# An antibody Fv against the helical face of FliT

How does an antibody hold a surface that is oily in some places and polar or charged in others? That was the problem posed by the flagellar protein FliT from Opitutae. Its largely helical site mixed leucines and phenylalanines with amides, hydroxyls and several carboxylates. Covering the hydrocarbon is generally favorable, but a polar group that loses its water needs a new partner.

The target sequence: MSASKFSRFLEFLELHENLLHAETQAIAAKHLDTIESLIEAKQENLNFLLEAKEELKSNPRDDQRADELIEKILELQDRNTKSFSKLYQDKALEKKGRGREQLSQDKRLKRAYLG

The starting Fv: VH: QVQLVQSGAEVKKPGSSVKVSCKASGGTFSDSIFSWVRQAPGQGLEWMGWILFSVGFANYAQKFQGRVIITADESSNTAYMELNSLKSEDTAVYYCAKGPLTDSKKKKKGSDDNKEIWGQGTMVTVSS VL: DIVLTQTPLSLPVSLGDQASISCRSSQSLLYGKGKTFLHWYLQKPGQSPKLLIYKVSNRESGVPDRFSGSGSGTDFTLKISRVEAEDLGVYFCSQGLLYPPMTFGAGTKLELK

Backbone model:
């Protein structure tokens, strides 16, 4: 019974890692619409992941696979946060000539990603 | 209206490869997940993998890891699935399907871009 | 690994009958505050699958209101209040966050007596 809930938790972890990899590629491509969609998907999955974690009877860090996934996710999130911050700052320096829709998207992305 | 049109049926020998195409039209696809699902004759549905169209990041079911390659070509609005080292048990109808990246986008009213759409399927027969 | 078990595997009906199809999950699909990603698909003869019901009870756009979904936890039901000829085919329950999701039941064939 607890093994089944743990397996579900691992599925959410694996999806989260894949979303972070996709986000890394979207940031590198400067594809703002895709970045925004991936942030939304990550937030949804994070909510489900946290709910699944609350139903576990043991610390997931005690499992080697889960511990490795959690560490990878934290590393990827930190890397993507830094890459996005640089992208946002570079776009702020290029504000001149940008339309209202692009500036509105920048604000949404800043709020969603940086905080 | 969004449509997915797949390439035609194929007959292949064991050990060869097949590449099925899935051409999308009638919408925008940058935020779309394209998935490949197969159905052997008289059997259920088996998920193979997905690709995020705009960035080309693909993820595969463990069973197919190492044999399947899923790609996308934005210039032609086409997704591809290549399955290598074919066996007779790979005989199936192969479907592509497009869906939203998030559940919240699925709730948005009035946009066909957020609706789940399937291609017509491609029969692949593997026989000697 | 979540296993979805459908009953019956074959459901013979007359047109106008009420039909009921069951899907049981090997694990609870209730996540915290009531989110459940259990879906229903119809594959008509010679066609690709189509999403009917998502997240237990939400009809996909264009799906007639004679289709309804219900259930929680491990037990889920699809009901057709009055079967029409266009409803014949194979019904799959499925589970997952993606559309289409990664997990499908084996299917229930709705067919004429």
């Amino acid at each position: 019974m607890s093994a089944s809930k743990f397996s579900r938790f691992l599925e959410f972890l694996e999806l989260h890692e894949n979303l972070l990899h996709a986000e890394t590629q979207a940031i590198a491509a400067k594809h703002l619409d895709t970045i925004e969609s991936l942030i939304e998907a990550k937030q949804e999955n994070l909510n489900f992941l946290l709910e699944a974690k609350e139903e576990l009877k043991s610390n997931p860090r005690d499992d080697q696979r889960a511990d490795e996934l959690i560490e990878k996710i934290l590393e990827l999130q930190d890397r993507n946060t830094k890459s996005f911050s640089k992208l946002y700052q570079d776009k702020a320096l290029e504000k001149k000539g940008r339309g209202r829709e692009q500036l509105s998207q920048d604000k949404r992305l800043k709020r969603a990603y940086l905080g | 209206q969004v449509q997915l049109v797949q390439s035609g049926a194929e007959v292949k020998k064991p050990g060869s490869s097949v590449k099925v195409s899935c051409k999308a039209s009638g919408g925008t696809f940058s935020d779309s997940i394209f998935s490949w699902v197969r159905q052997a004759p008289g059997q259920g549905l088996e998920w193979m993998g997905w690709i995020l169209f705009s960035v080309g990041f693909a993820n595969y079911a463990q069973k197919f890891q190492g044999r399947v390659i899923i790609t996308a070509d934005e210039s032609s609005n086409t997704a591809y699935m290549e399955l290598n080292s074919l066996k007779s048990e790979d005989t199936a109808v192969y479907y592509c399907a497009k869906g939203p990246l998030t559940d919240s986008k699925k709730k948005k009213k009035g946009s066909d871009d957020n609706k789940e759409i399937w291609g017509q399927g491609t029969m692949v027969t593997v026989s000697s | 690994d979540i296993v979805l078990t459908q009953t019956p595997l074959s459901l013979p009906v007359s047109l106008g009958d009420q039909a009921s199809i069951s899907c049981r999950s090997s694990q609870s699909l209730l996540y915290g505050k009531g989110k459940t990603f259990l879906h229903w698909y119809l594959q008509k003869p010679g066609q690709s699958p189509k999403l009917l019901i998502y997240k237990v009870s939400n009809r996909e756009s264009g799906v007639p209101d004679r289709f309804s979904g219900s259930g929680s936890g491990t037990d889920f039901t699809l009901k057709i209040s009055r079967v029409e000829a266009e409803d014949l085919g194979v019904y799959f329950c499925s589970q997952g966050l993606l559309y289409p999701p990664m997990t499908f039941g084996a299917g229930t064939k709705l067919e004429l007596k």

Residues were numbered sequentially along each chain, rather than by an antibody convention, and VH or VL marks those of the binder. All structures and changes in binding came from computation, not from experiment. Each candidate was built on, and compared with, the parent sequence, meaning the best design up to that point.

## CDR-H2 and CDR-L3 along one target helix

The first candidate, VH p.Phe57Leu, ranked far lower than the start. The phenylalanine in CDR-H2 had lain across target Asn18, His21, Ala22 and Gln25. With leucine, no reliable model of the complex emerged. Losing a broad, flat ring may have mattered, but there were no new contacts to test that idea, and the parent sequence stayed.

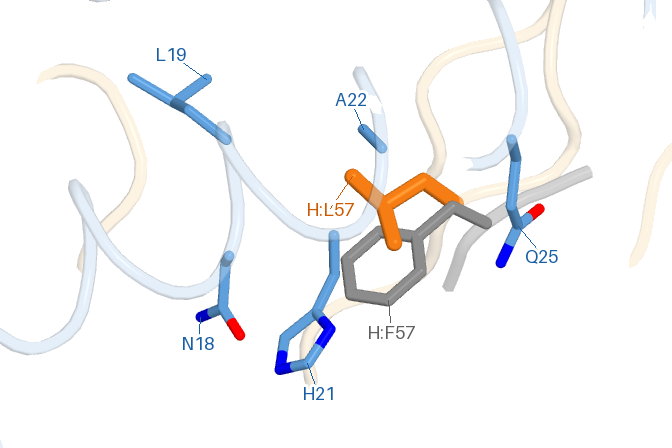
VH p.Phe57Leu is overlaid on the earlier pose near target Asn18, His21, Ala22 and Gln25, with the old side chain gray, the new one orange and target residues blue. These views use one predicted model apiece and draw its polar contacts as dashes; some don't hold up in repeat predictions, and the text doesn't count them.

VL p.Pro100Met was predicted to strengthen binding. The proline in CDR-L3 had made no consistent contact, whereas methionine rested against target Leu15, suggesting that its longer, flexible side chain could cover hydrophobic surface beyond proline's reach. Elsewhere, VH gained contacts with target Thr34 and Ser37 and lost backbone hydrogen bonds to Glu44. This became the parent sequence.

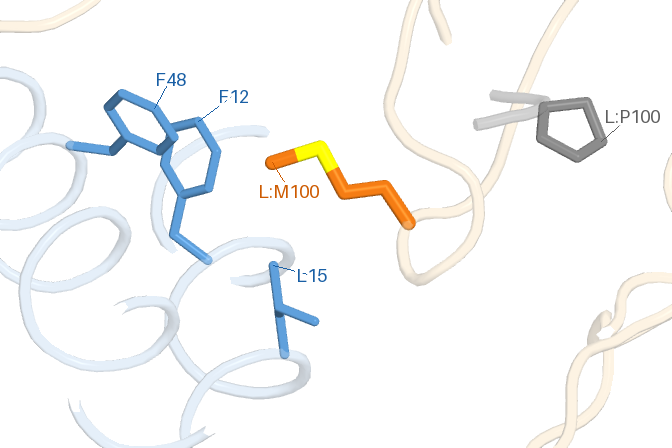
VL p.Pro100Met is shown near target Phe12, Leu15 and Phe48, with the old binder overlaid on the new pose.

Pairing VH p.Phe57Tyr with VL p.Leu98Pro brought a predicted gain. Tyrosine kept the ring against target Asn18, His21 and Ala22 and added a hydrogen bond to Asn18. VL position 98 had no lasting contact as either residue, although proline could have stiffened the loop, and neighboring VL Leu97 picked up a contact with target Phe48. The credit could not be divided, and both replacements were carried forward.

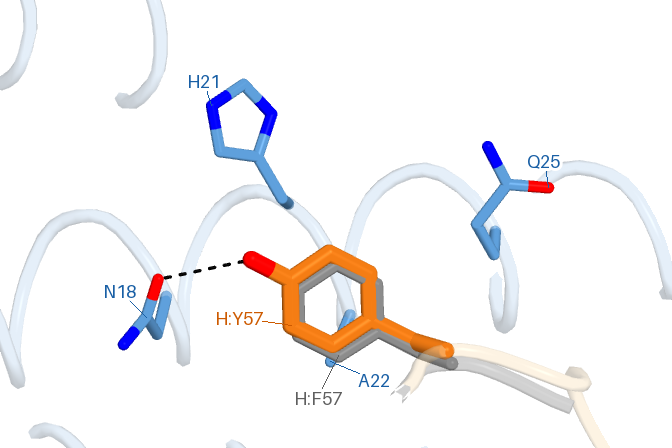
VH p.Phe57Tyr is shown with target Asn18, His21, Ala22 and Gln25.

The candidate combining VH p.Ser30Ile and VH p.Tyr57Met was expected to be a much weaker binder. Methionine still touched target Asn18, His21 and Ala22, but lacked the hydrogen bond. In CDR-H1, isoleucine only grazed target Thr34, where serine had made a backbone hydrogen bond. Either loss could have contributed, and the pair was dropped.

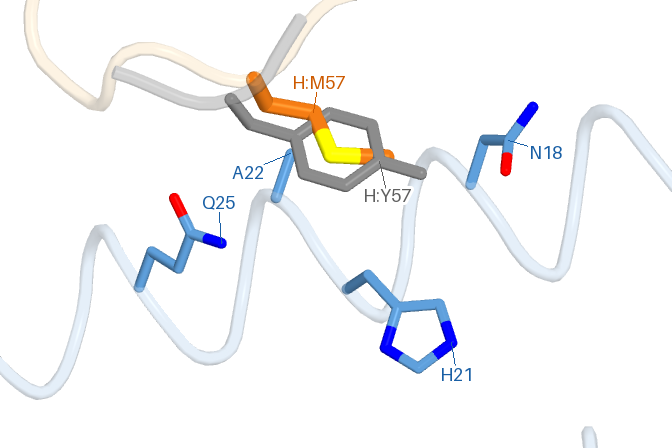
VH p.Tyr57Met is shown with target Asn18, His21, Ala22 and Gln25.

With VH p.Tyr57Asp, predicted affinity decreased sharply. Tyrosine's packing and its bond to target Asn18 gave way to a complex that could not be placed with confidence. A short carboxylate covers little surface and is costly to remove from water, which plausibly made it a poor fit here. It was discarded.

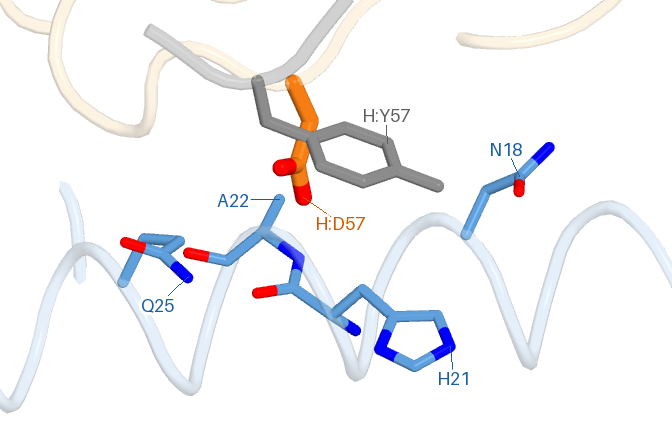
VH p.Tyr57Asp is superimposed on the earlier pose beside target Asn18, His21, Ala22 and Gln25.

VH p.Tyr57His ranked about level with the parent sequence. Histidine preserved the packing on target Asn18, His21 and Ala22, extended it to Gln25, and hydrogen bonded to Gln25 and to Asn18, including its backbone. A smaller polar ring could apparently do tyrosine's job, but the extra bonds brought no clear advantage, so tyrosine stayed.

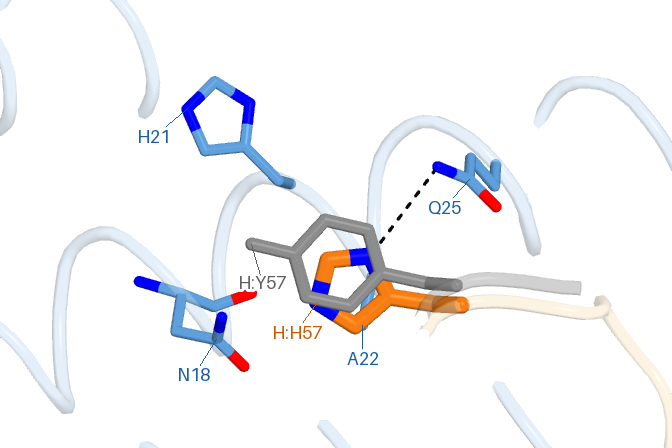
VH p.Tyr57His is shown with target Asn18, His21, Ala22 and Gln25.

## The CDR-L1 and CDR-H1 margins

VL p.Lys33Arg left predicted affinity essentially unchanged. Lysine had no stable partner, while the arginine residue touched target Asn47 and made a backbone hydrogen bond with Glu51. Contacts at the edge of a site may barely repay the water they displace, and this replacement was not kept.

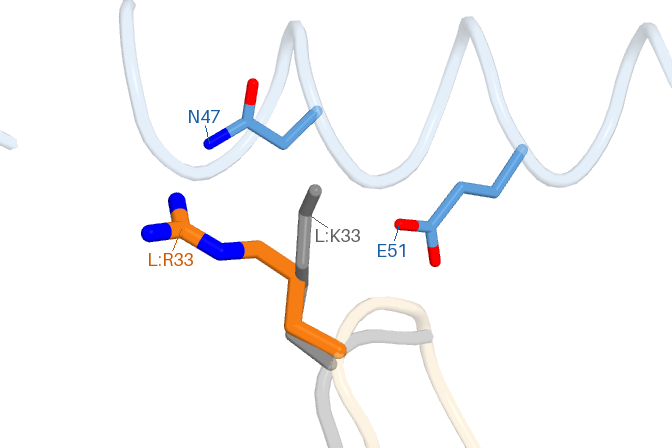
VL p.Lys33Arg is shown with target Asn47 and Glu51.

Nor was there an appreciable predicted change with VH p.Ser30Asn. Both residues made a backbone hydrogen bond with target Thr34, so either small polar side chain seemed compatible with it. Serine remained.

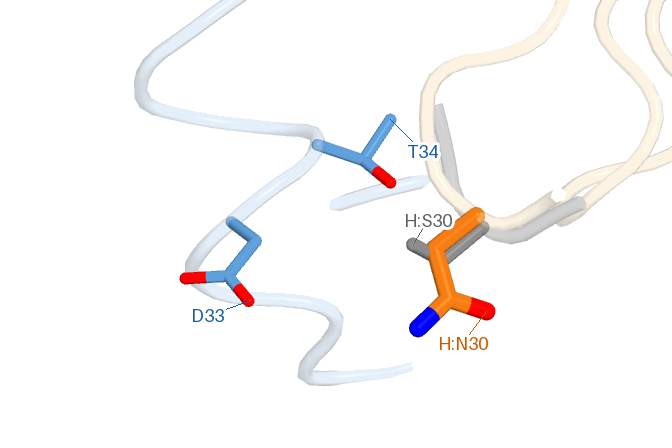
VH p.Ser30Asn is shown with target Asp33 and Thr34.

## The VH loops across the site

Together, VH p.Tyr57Gln and VH p.Ser104Thr produced a large predicted loss. Glutamine touched target Asn18 and Ala22, but lost tyrosine's hydrogen bond and the contact with His21. In CDR-H3, serine had only brushed target Glu40, and threonine found no regular partner. Contacts around target Thr34 also rearranged. The missing ring was the likelier cause, though this pair could not establish that, and neither replacement was retained.

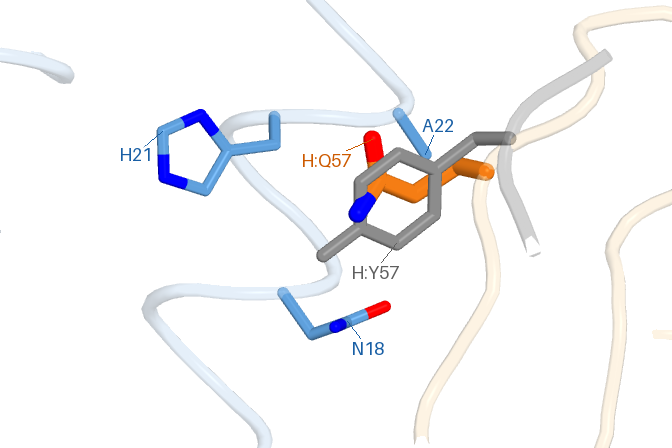
VH p.Tyr57Gln is shown with target Asn18, His21 and Ala22.

The combination of VH p.Ser54Met and VH p.Val55Tyr was predicted to weaken binding greatly. Serine had hydrogen bonded to target Thr34 and, through a backbone bond, to the loop residue His31, while valine sat against Gln25 and Ala26. The candidate yielded no trustworthy binding geometry. Two larger side chains may have crowded this turn of CDR-H2, and the parent sequence stood.

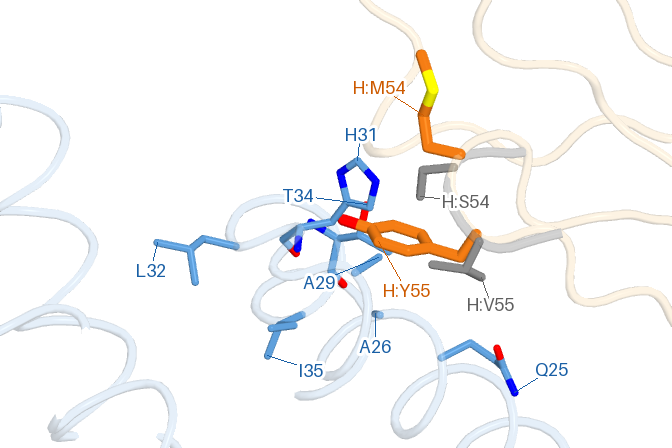
VH p.Val55Tyr and VH p.Ser54Met are overlaid on the earlier pose near target Gln25, Ala26, His31 and Thr34.

## CDR-L3 between the helices

Predicted affinity increased with VL p.Tyr99Leu. Tyrosine had spanned target Leu15, Leu19, Ala41 and Asn45. Leucine kept only the packing on Leu19, made a backbone hydrogen bond with Asn18, and came with a shift in the whole pose. VL Gln27 now bonded to target Glu11, VL Tyr31 reached Leu15, and VH Asp31 bonded to Thr34, while VH Leu52 and VH Leu101 gave up contacts. The smaller side chain may have let the Fv settle into a better fit. This became the parent sequence.

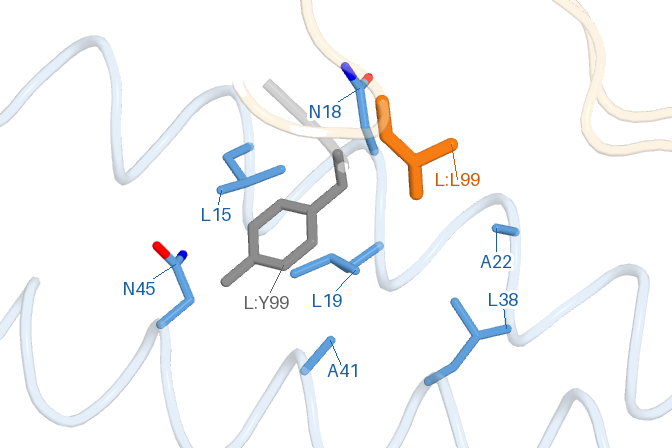
VL p.Tyr99Leu is shown with target Leu15, Asn18, Leu19, Ala41 and Asn45.

## The acidic rim and the aromatic contacts

For VH p.Ser104Asp, the prediction was essentially neutral. Serine's faint contact with target Glu40 disappeared, and aspartate held no persistent contact. The position seemed too loosely engaged for the added charge to matter, and serine stayed.

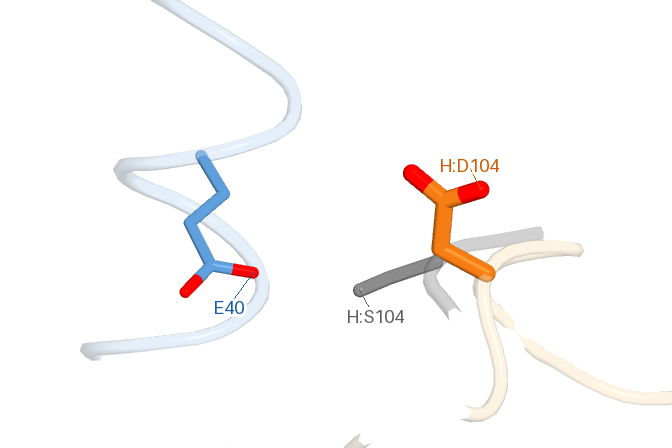
VH p.Ser104Asp is shown with target Glu40.

The candidate carrying VH p.Asp31Glu and VL p.Tyr31Phe ranked much lower. Glutamate kept aspartate's hydrogen bond to target Ser37, but lost the one to Thr34 and brought its charge close to target Asp33. Phenylalanine still packed on target Phe12 and Phe48 and reached Arg8, but lost tyrosine's contact with Leu15 and its hydrogen bond to Asn45. Repulsion and the missing hydroxyl were both plausible causes, and the pair was set aside.

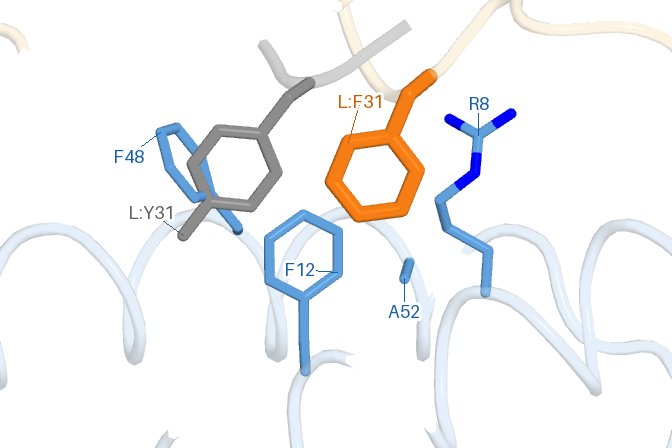
VL p.Tyr31Phe is shown near target Arg8, Phe12 and Phe48, with the old binder superimposed on the new pose.

VH p.Tyr57Leu was expected to bind about as well as the parent sequence. Leucine retained packing on target His21 and Ala22, while losing Gln25 and all contact with Asn18. Those contacts did not explain why a residue so damaging in the first candidate was now tolerated. Perhaps the remodeled CDR-L3, now bonded to Asn18 itself, had reduced reliance on the ring. Tyrosine was kept.

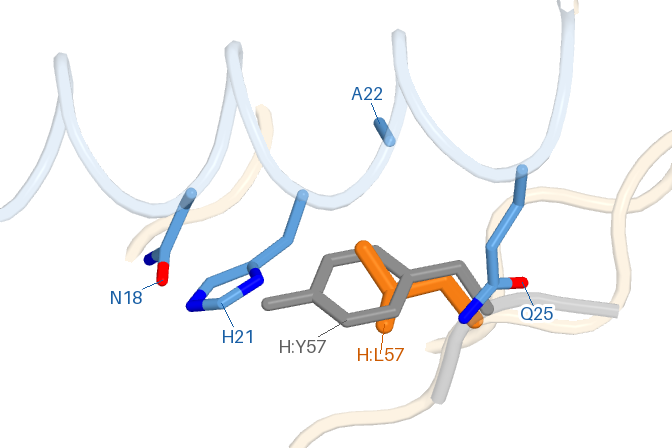
VH p.Tyr57Leu is shown with target Asn18, His21, Ala22 and Gln25.

## What the site asked of a binder

The best design carried VH p.Phe57Tyr with VL p.Leu98Pro, VL p.Tyr99Leu and VL p.Pro100Met. It ranked far higher than the start, and its interface was modeled with confidence.

Its sequence: VH: QVQLVQSGAEVKKPGSSVKVSCKASGGTFSDSIFSWVRQAPGQGLEWMGWILFSVGYANYAQKFQGRVIITADESSNTAYMELNSLKSEDTAVYYCAKGPLTDSKKKKKGSDDNKEIWGQGTMVTVSS VL: DIVLTQTPLSLPVSLGDQASISCRSSQSLLYGKGKTFLHWYLQKPGQSPKLLIYKVSNRESGVPDRFSGSGSGTDFTLKISRVEAEDLGVYFCSQGLPLMPMTFGAGTKLELK

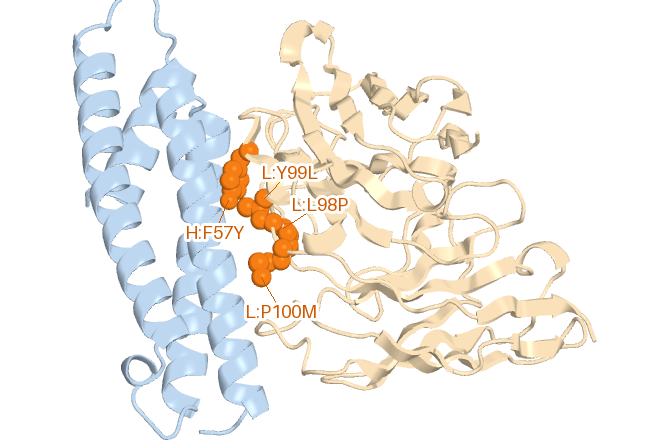
The whole final complex is shown with the target pale blue, the binder pale orange and side chains that differ from the start as orange spheres.

The predictions favored aliphatic side chains in CDR-L3, with VL Leu97 and Met100 on target Leu15 and VL Leu99 on Leu19. Beside them, VL Tyr31 covered target Phe12 and Phe48 and bonded to Asn45. At VH 57, they favored tyrosine or histidine across target Asn18, His21, Ala22 and Gln25, with leucine tolerated only in the later background.

Around target Thr34 and Ser37, the preferred design kept short polar residues at VH 30, 31 and 54, with compact VH Val55 nearby. The replacements tried singly at VL 33 and VH 104 made little difference. The predictions argued against aspartate at VH 57 and, on the less certain evidence of paired replacements, against methionine or glutamine there, enlarging VH 54 and 55 together, extending a carboxylate toward target Asp33, or removing the hydroxyl of VL Tyr31.